Interviewer: The surface this nanobody covers is mostly helical, with some loops and a little strand, and belongs to the metal-dependent hydrolase YfiT from Planctomycetota. Numbering runs sequentially along each chain, with no antibody scheme.

The target: MSADQLIERYLAGPALLRQAVAGMTREQLLARPVAGKWSTLELVAHIADFEPVYLDRMKRTIAQHEPTMFSGDPDLFASKLAYHERDLEEELNLIAACRTHMGRILKTLPADAFHRCGIHTENGPMTLEKILTNIANHIPHHLPFVQEKRQALGV

The starting binder: QWQLVESGGGLVQAGGSLRLSCTASGFTFRLYNMGWYRQTAGNEREWVALITYDGETNYADSVKGRFTISRDNAKNTVYLQMNSLKPEDTAVYYCTAGAGDERRFRNEYDWGQGTPVTVSS

Modelled complex:
Amino acid sequence: MSADQLIERYLAGPALLRQAVAGMTREQLLARPVAGKWSTLELVAHIADFEPVYLDRMKRTIAQHEPTMFSGDPDLFASKLAYHERDLEEELNLIAACRTHMGRILKTLPADAFHRCGIHTENGPMTLEKILTNIANHIPHHLPFVQEKRQALGV
Amino acid sequence: QWQLVESGGGLVQAGGSLRLSCTASGFTFRLYNMGWYRQTAGNEREWVALITYDGETNYADSVKGRFTISRDNAKNTVYLQMNSLKPEDTAVYYCTAGAGDERRFRNEYDWGQGTPVTVSS
């Protein structure tokens, strides 16, 4: 996938997520209808929490030589960062704002910038292209799980 | 929609080898990272190995040098070659798919039934 195609996929994600959760009530968003899996609200909060993480990773990889990229812990974030208190519209707006902001930066880059590396504390060197690929796929990856929760709720 | 089917487990003596397979359907396999996890009774699943969409690999310290993860995008299949097996490798082995860089899971993946591996001393 070319850099332009990756950026387009990245920028398309927020609208897909908003469409996927459209019309759900607060009660439905908080429900955990599938045993052992997050609620829809927890899943959206998870997506939202990693947007700033990937902004930092991408910005530092563009601006600095081989910056350190710290690993995240999705379950720890979900348990400690008040996912049951989150507001759906605030989370969706954060996700969209992060990607619009970063997309503007990414569109300015020459092709060779996507070969620059950051150093992930667990996975080692990662190129900007790989970092962008991972976050561009993040929303599409989660959309089937939103559909699973909606089906289980009958909505 | 996503389906992952593990196979290739069995009973083997310590020092032996097994090759696990995981066949995926319902998604564009070549775009996602693939991983192997294992679970013993009463414990949480633990990460074993990761292969990225573009073929780079990473391993838990306990299996480095003994296990090799690989993928065949034409067959939608990820493999785990397990050599020099030890009794502590006894577990049910699961594969999964992901888009993030994080080793720790609770990423809402659909888990298969897994494939049991028993290593006798």
């Amino acid at each position: 996938m070319s850099a332009d195609q990756l950026i387009e996929r990245y920028l398309a994600g927020p609208a897909l997520l908003r469409q996927a959760v459209a019309g759900m009530t607060r009660e439905q968003l908080l429900a955990r209808p599938v045993a052992g899996k997050w609620s829809t609200l927890e899943l959206v909060a998870h997506i939202a929490d990693f947007e700033p993480v990937y902004l930092d990773r991408m910005k530092r990889t563009i601006a600095q030589h081989e910056p350190t990229m710290f690993s995240g812990d999705p379950d720890l974030f979900a348990s400690k960062l008040a996912y049951h208190e989150r507001d759906l519209e605030e989370e969706l707006n954060l996700i969209a704002a992060c990607r619009t902001h970063m997309g503007r930066i990414l569109k300015t880059l020459p092709a060779d910038a996507f070969h620059r590396c950051g150093i992930h504390t667990e996975n080692g060197p990662m190129t900007l292209e790989k970092i962008l690929t991972n976050i561009a796929n993040h929303i599409p990856h989660h959309l089937p799980f939103v559909q699973e929760k909606r089906q289980a709720l009958g909505v | 929609q996503w389906q992952l089917v593990e196979s290739g487990g069995g009973l083997v003596q310590a020092g032996g080898s097994l090759r696990l397979s995981c066949t995926a359907s319902g998604f564009t396999f070549r775009l996602y990272n693939m991983g192997w996890y294992r679970q013993t009774a009463g414990n949480e699943r633990e990460w074993v190995a990761l292969i990225t969409y573009d073929g780079e690999t990473n391993y838990a310290d306990s299996v480095k040098g003994r296990f090799t993860i690989s993928r065949d995008n034409a067959k939608n299949t990820v493999y785990l070659q397990m050599n020099s097996l030890k009794p502590e490798d006894t577990a049910v082995y699961y594969c999964t798919a992901g888009a993030g860089d994080e080793r720790r899971f609770r990423n809402e993946y659909d888990w298969g039934q897994g494939t049991p591996v028993t290593v006798s001393s």

How do they meet?

Designer: Every structure and outcome here is computed, and none comes from measurement. The binder's CDR2 pairs D54 and E56 with target K130, and Y32 in CDR1 rests on target H141. CDR3 supplies most other contacts, including salt bridges to target R57, E122 and K149.

Interviewer: What does G98N do in the binder's CDR3?

Designer: It is predicted to weaken binding. The glycine only grazes target H141, and with asparagine the binder has no reliable placement. The loop may need glycine's small size or backbone freedom.

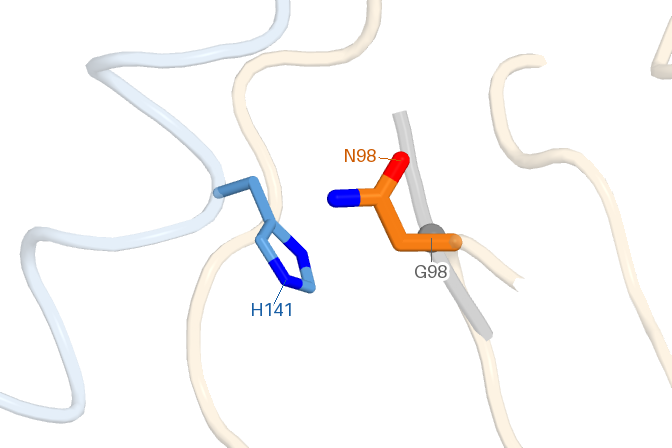
G98N is overlaid on the earlier pose near target H141, with the old side chain gray, the new one orange and target residues blue. In every panel, a dashed line is a polar contact in that particular model; some don't hold up in repeat predictions, and the text doesn't count them.

Interviewer: And F105I/R106P, further along that loop?

Designer: This design is predicted to bind worse than the start. Binder F105 has no consistent partner in the starting design, while R106 lies against target D75. The edited binder's position is uncertain. Proline could distort the loop, but the two effects cannot be separated here.

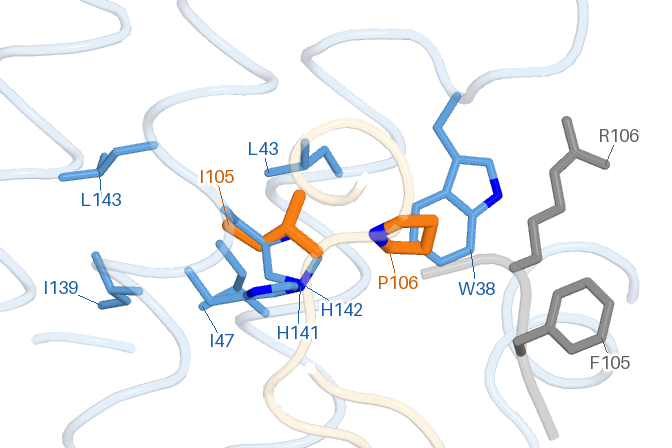
F105I/R106P is overlaid on the earlier pose, with target residues including W38, L43 and H142.

Interviewer: What about G100V, also in CDR3?

Designer: It is expected to reduce affinity. The glycine brushes target Y54 and N134, and valine leaves no trustworthy arrangement to inspect. A branched side chain may crowd this spot or restrict the backbone.

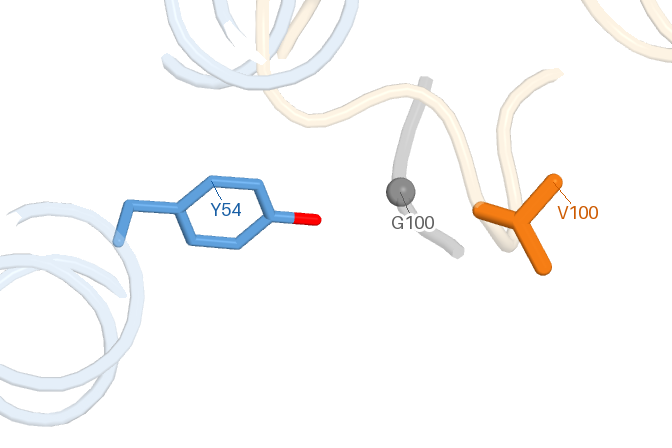
G100V is overlaid on the earlier pose beside target Y54.

Interviewer: How does the neighbouring pair R103P/R104E fare?

Designer: Together they are predicted to weaken binding, so the start remains the running best. Binder R103 holds target E122 through packing, a salt bridge and a hydrogen bond to its backbone, while R104 skims target D73 and P74. The new contacts are unresolved. Removing two positive charges and adding a negative one plausibly suits this acidic patch poorly.

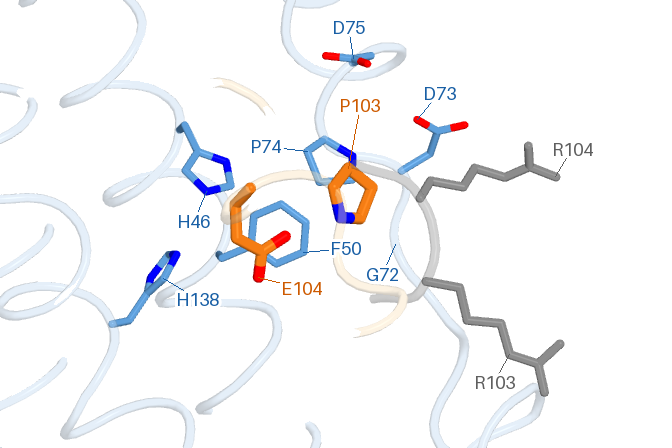
R103P/R104E is overlaid on the earlier pose, with target residues including D73, P74 and D75.

Interviewer: What happens with D101I/R104Y in CDR3?

Designer: The design is predicted to bind better and becomes the running best. Binder D101 has a salt bridge to target R57 and hydrogen bonds to Y54, N123 and N134. Isoleucine trades these for packing against target H120 and M126, which may favor a nonpolar neighbour. Binder Y104 leans on target D73, and the backbone of binder N107 gains a hydrogen bond to target D75. This comparison alone cannot credit either edit.

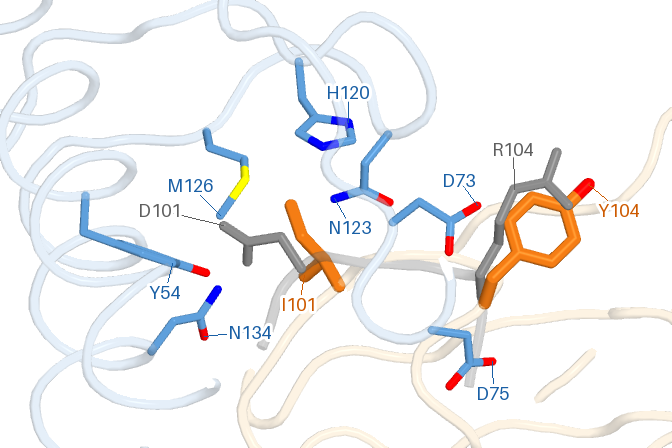
D101I/R104Y is shown with target residues including D73, H120 and M126.

Interviewer: And Y104R, returning that position to arginine?

Designer: That is predicted to strengthen binding greatly, and it carries forward alongside I101. Where tyrosine simply rests on target D73, arginine adds salt bridges to D73 and E122, a hydrogen bond to S71 and a backbone pairing with D75. Its positive charge seems well matched to these acids. Binder R103 loses its salt bridge to target E122, but binder N33 and E108 gain contacts with target N134 and K37, respectively. Only D101I now separates this design from the start, so isoleucine apparently helps the same arginine engage more fully.

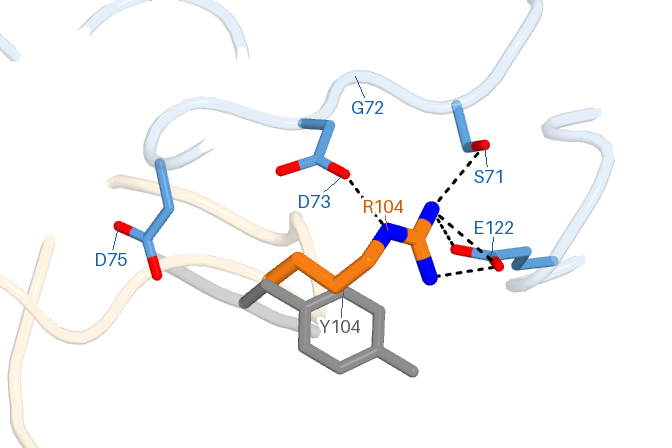
Y104R is shown with target S71, G72, D73, D75 and E122.

Interviewer: What comes of R106Y/E108I in CDR3?

Designer: The pair is expected to reduce affinity sharply. In the running best, binder R106 forms a salt bridge with target D75. Binder E108 forms another with target K149, hydrogen bonds to the W38 backbone and nestles among K37, W38, L43, H142 and F145. No dependable complex emerges after the edits. Neither replacement can form a salt bridge, a likely cost, though each one's share is unknown.

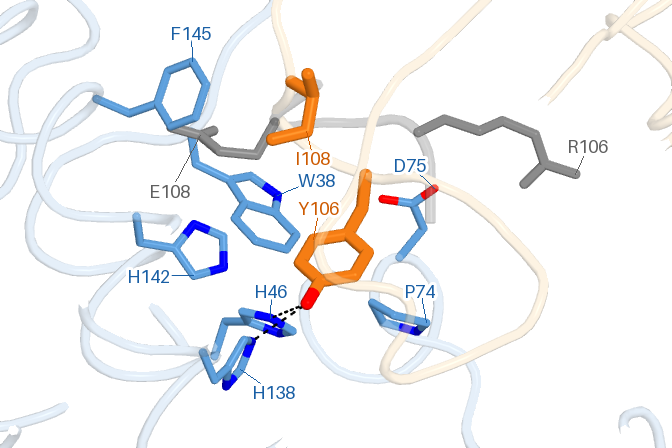
R106Y/E108I is shown with target residues including W38, D75 and F145.

Interviewer: Over in CDR2, what does E56D do?

Designer: It is expected to enhance affinity and joins the running best. Both acids form a salt bridge with target K130, so the contacts do not explain the gain. The shorter aspartate may have less flexibility to lose on binding.

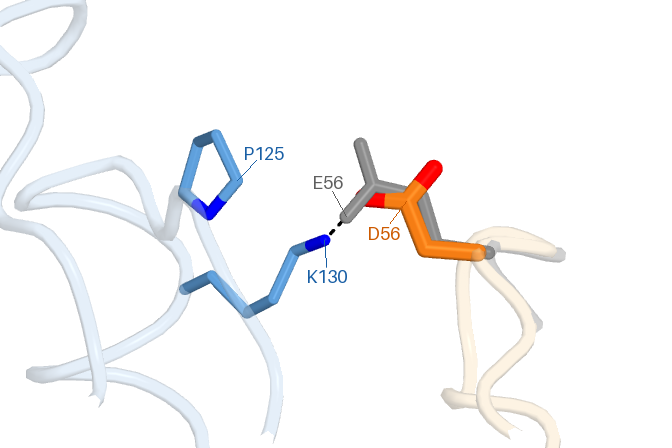
E56D is shown with target P125 and K130.

Interviewer: How about Y109E, near the end of CDR3?

Designer: That design is predicted to bind much worse. Tyrosine only just reaches target K37, whereas glutamate hydrogen bonds to target H141. However, binder E102, R104 and R106 lose hydrogen bonds to target H120, S71 and D75, respectively. Tyrosine may support the loop's shape despite its slight contact.

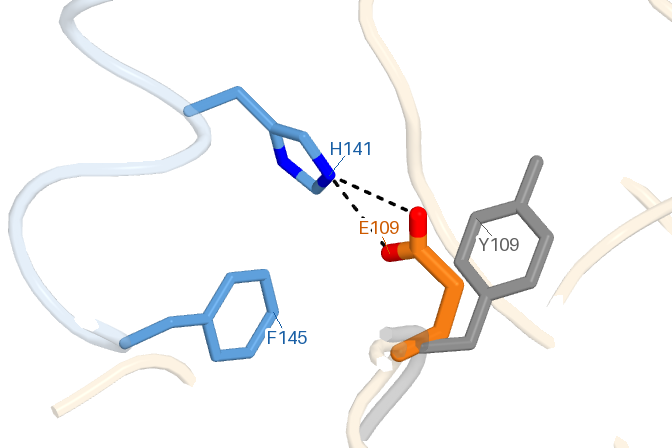
Y109E is shown with target H141 and F145.

Interviewer: What does F105Y change in CDR3?

Designer: Predicted binding is essentially unchanged, and the running best keeps phenylalanine. By now that ring sits against target W38, H46 and P74. Tyrosine does the same, with no evident benefit from its hydroxyl.

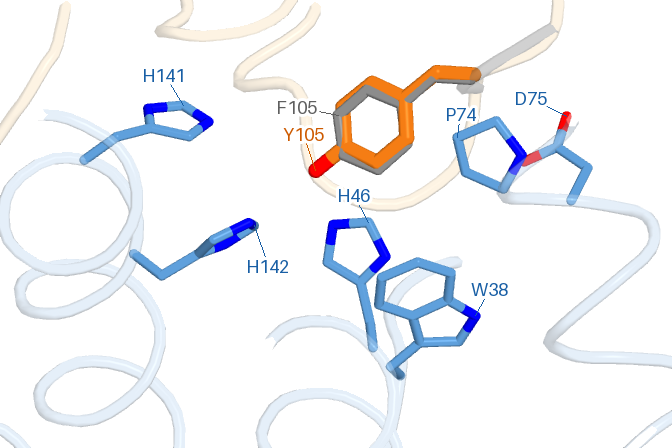
F105Y is shown with target residues including W38, H46 and P74.

Interviewer: And F105L?

Designer: Leucine is predicted to weaken binding substantially. It gives up the ring's packing and merely brushes target D75. Binder Y109 gains contact with target H141, but binder R106 loses its salt bridge to target D75, and binder E102 and E108 also lose contacts. Hydrophobicity alone seems insufficient where a flat ring fits.

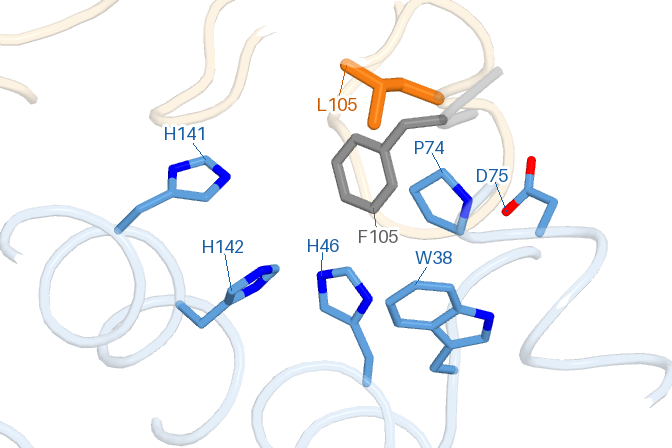
F105L is shown with target residues including W38, P74 and D75.

Interviewer: What about L50Y/E108N, spanning CDR2 and CDR3?

Designer: This combination is predicted to bind far worse. Binder position 50 stays marginal, grazing target N123 before and N134 after. Binder N108 retains only the packing on target W38, losing the K149 salt bridge. Despite some new packing elsewhere, binder R104 also loses bonds to target S71 and D73. The contacts point toward E108N, but neither edit is isolated.

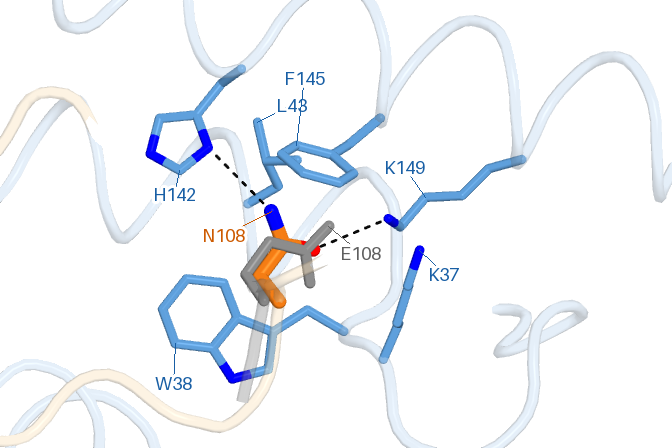
E108N is shown with target residues including W38, F145 and K149.

Interviewer: How does I101K in CDR3 compare?

Designer: It is expected to reduce affinity markedly. Isoleucine lies against target H120 and M126, with its backbone hydrogen bonded to N123. With lysine, the binder cannot be placed reliably. A positive charge may be unwelcome in this snug site near target R57.

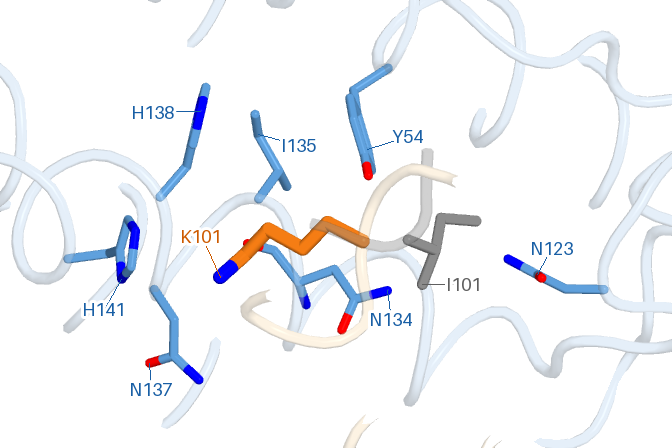
I101K is shown with target residues including Y54, N123 and N134.

Interviewer: What does F105I do on its own?

Designer: It is predicted to bind worse than the running best. Like leucine, isoleucine loses the packing on target W38, H46 and P74 and just skims D75. Binder E102, R104 and R106 lose polar contacts too, again suggesting that an aromatic ring steadies the loop.

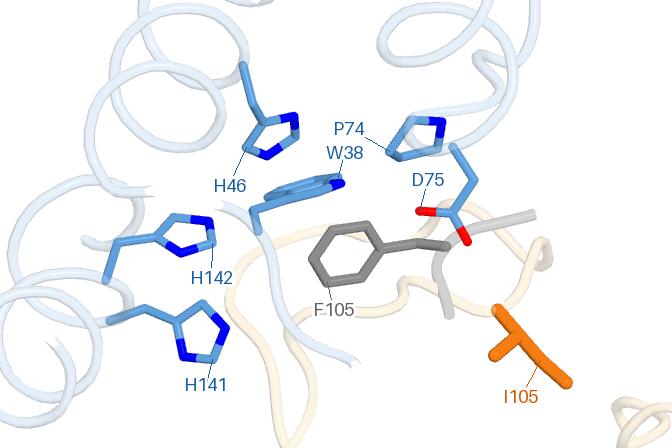
F105I is shown with target residues including W38, H46 and D75.

Interviewer: And D56Y in CDR2?

Designer: That edit is predicted to weaken binding greatly. Tyrosine exchanges the salt bridge with target K130 for a hydrogen bond to the target's N123 backbone. Binder I101 gains packing on N123, but binder N58 loses its hold there, and binder W2 leaves target P144. Since both acids pair with K130, the lost charge probably matters.

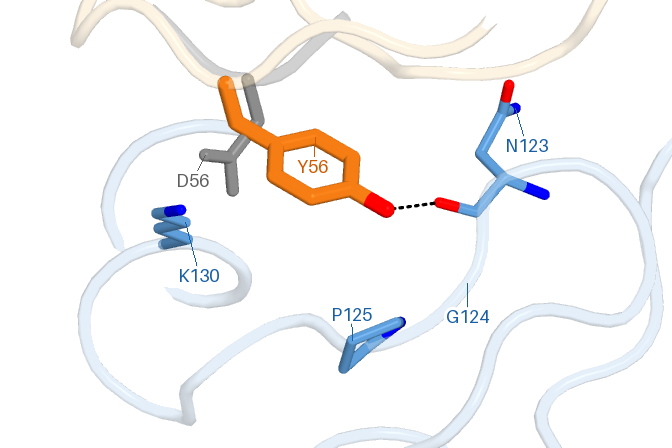
D56Y is shown with target N123, G124, P125 and K130.

Interviewer: Which design ranks highest overall?

Designer: The one carrying E56D/D101I, which is predicted to bind far better than the start and has a confidently modelled interface.

Its sequence: QWQLVESGGGLVQAGGSLRLSCTASGFTFRLYNMGWYRQTAGNEREWVALITYDGDTNYADSVKGRFTISRDNAKNTVYLQMNSLKPEDTAVYYCTAGAGIERRFRNEYDWGQGTPVTVSS

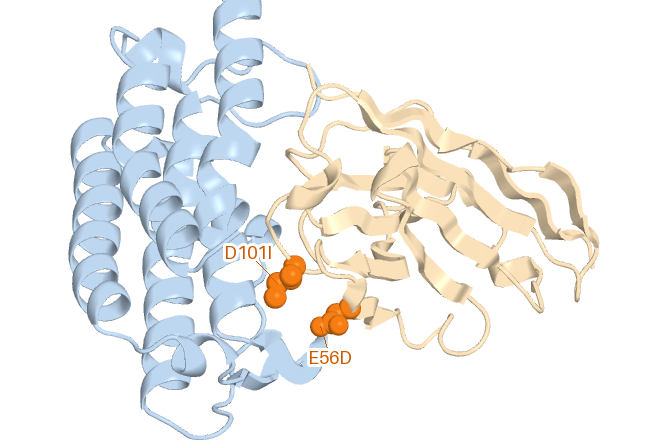
The whole complex shows the target in pale blue and the binder in pale orange, with the E56D/D101I side chains as orange spheres.

Interviewer: What does this target want from a binder?

Designer: The predictions favor a CDR3 that combines packing with matched charges. That means nonpolar isoleucine at binder 101 against target H120 and M126, and an aromatic ring at 105 against target W38, H46 and P74. Binder arginines at 103, 104 and 106 face the target's acidic E122, D73 and D75, while binder E108 reaches target K149. In CDR2, they favor acids facing target K130, preferably aspartate at 56.

They disfavor replacing the binder's glycines with asparagine at 98 or valine at 100, as well as lysine at 101, aliphatic side chains at 105, glutamate at 109 and tyrosine at 56. Even residues with little target contact deserve care, because they may hold the loop in shape.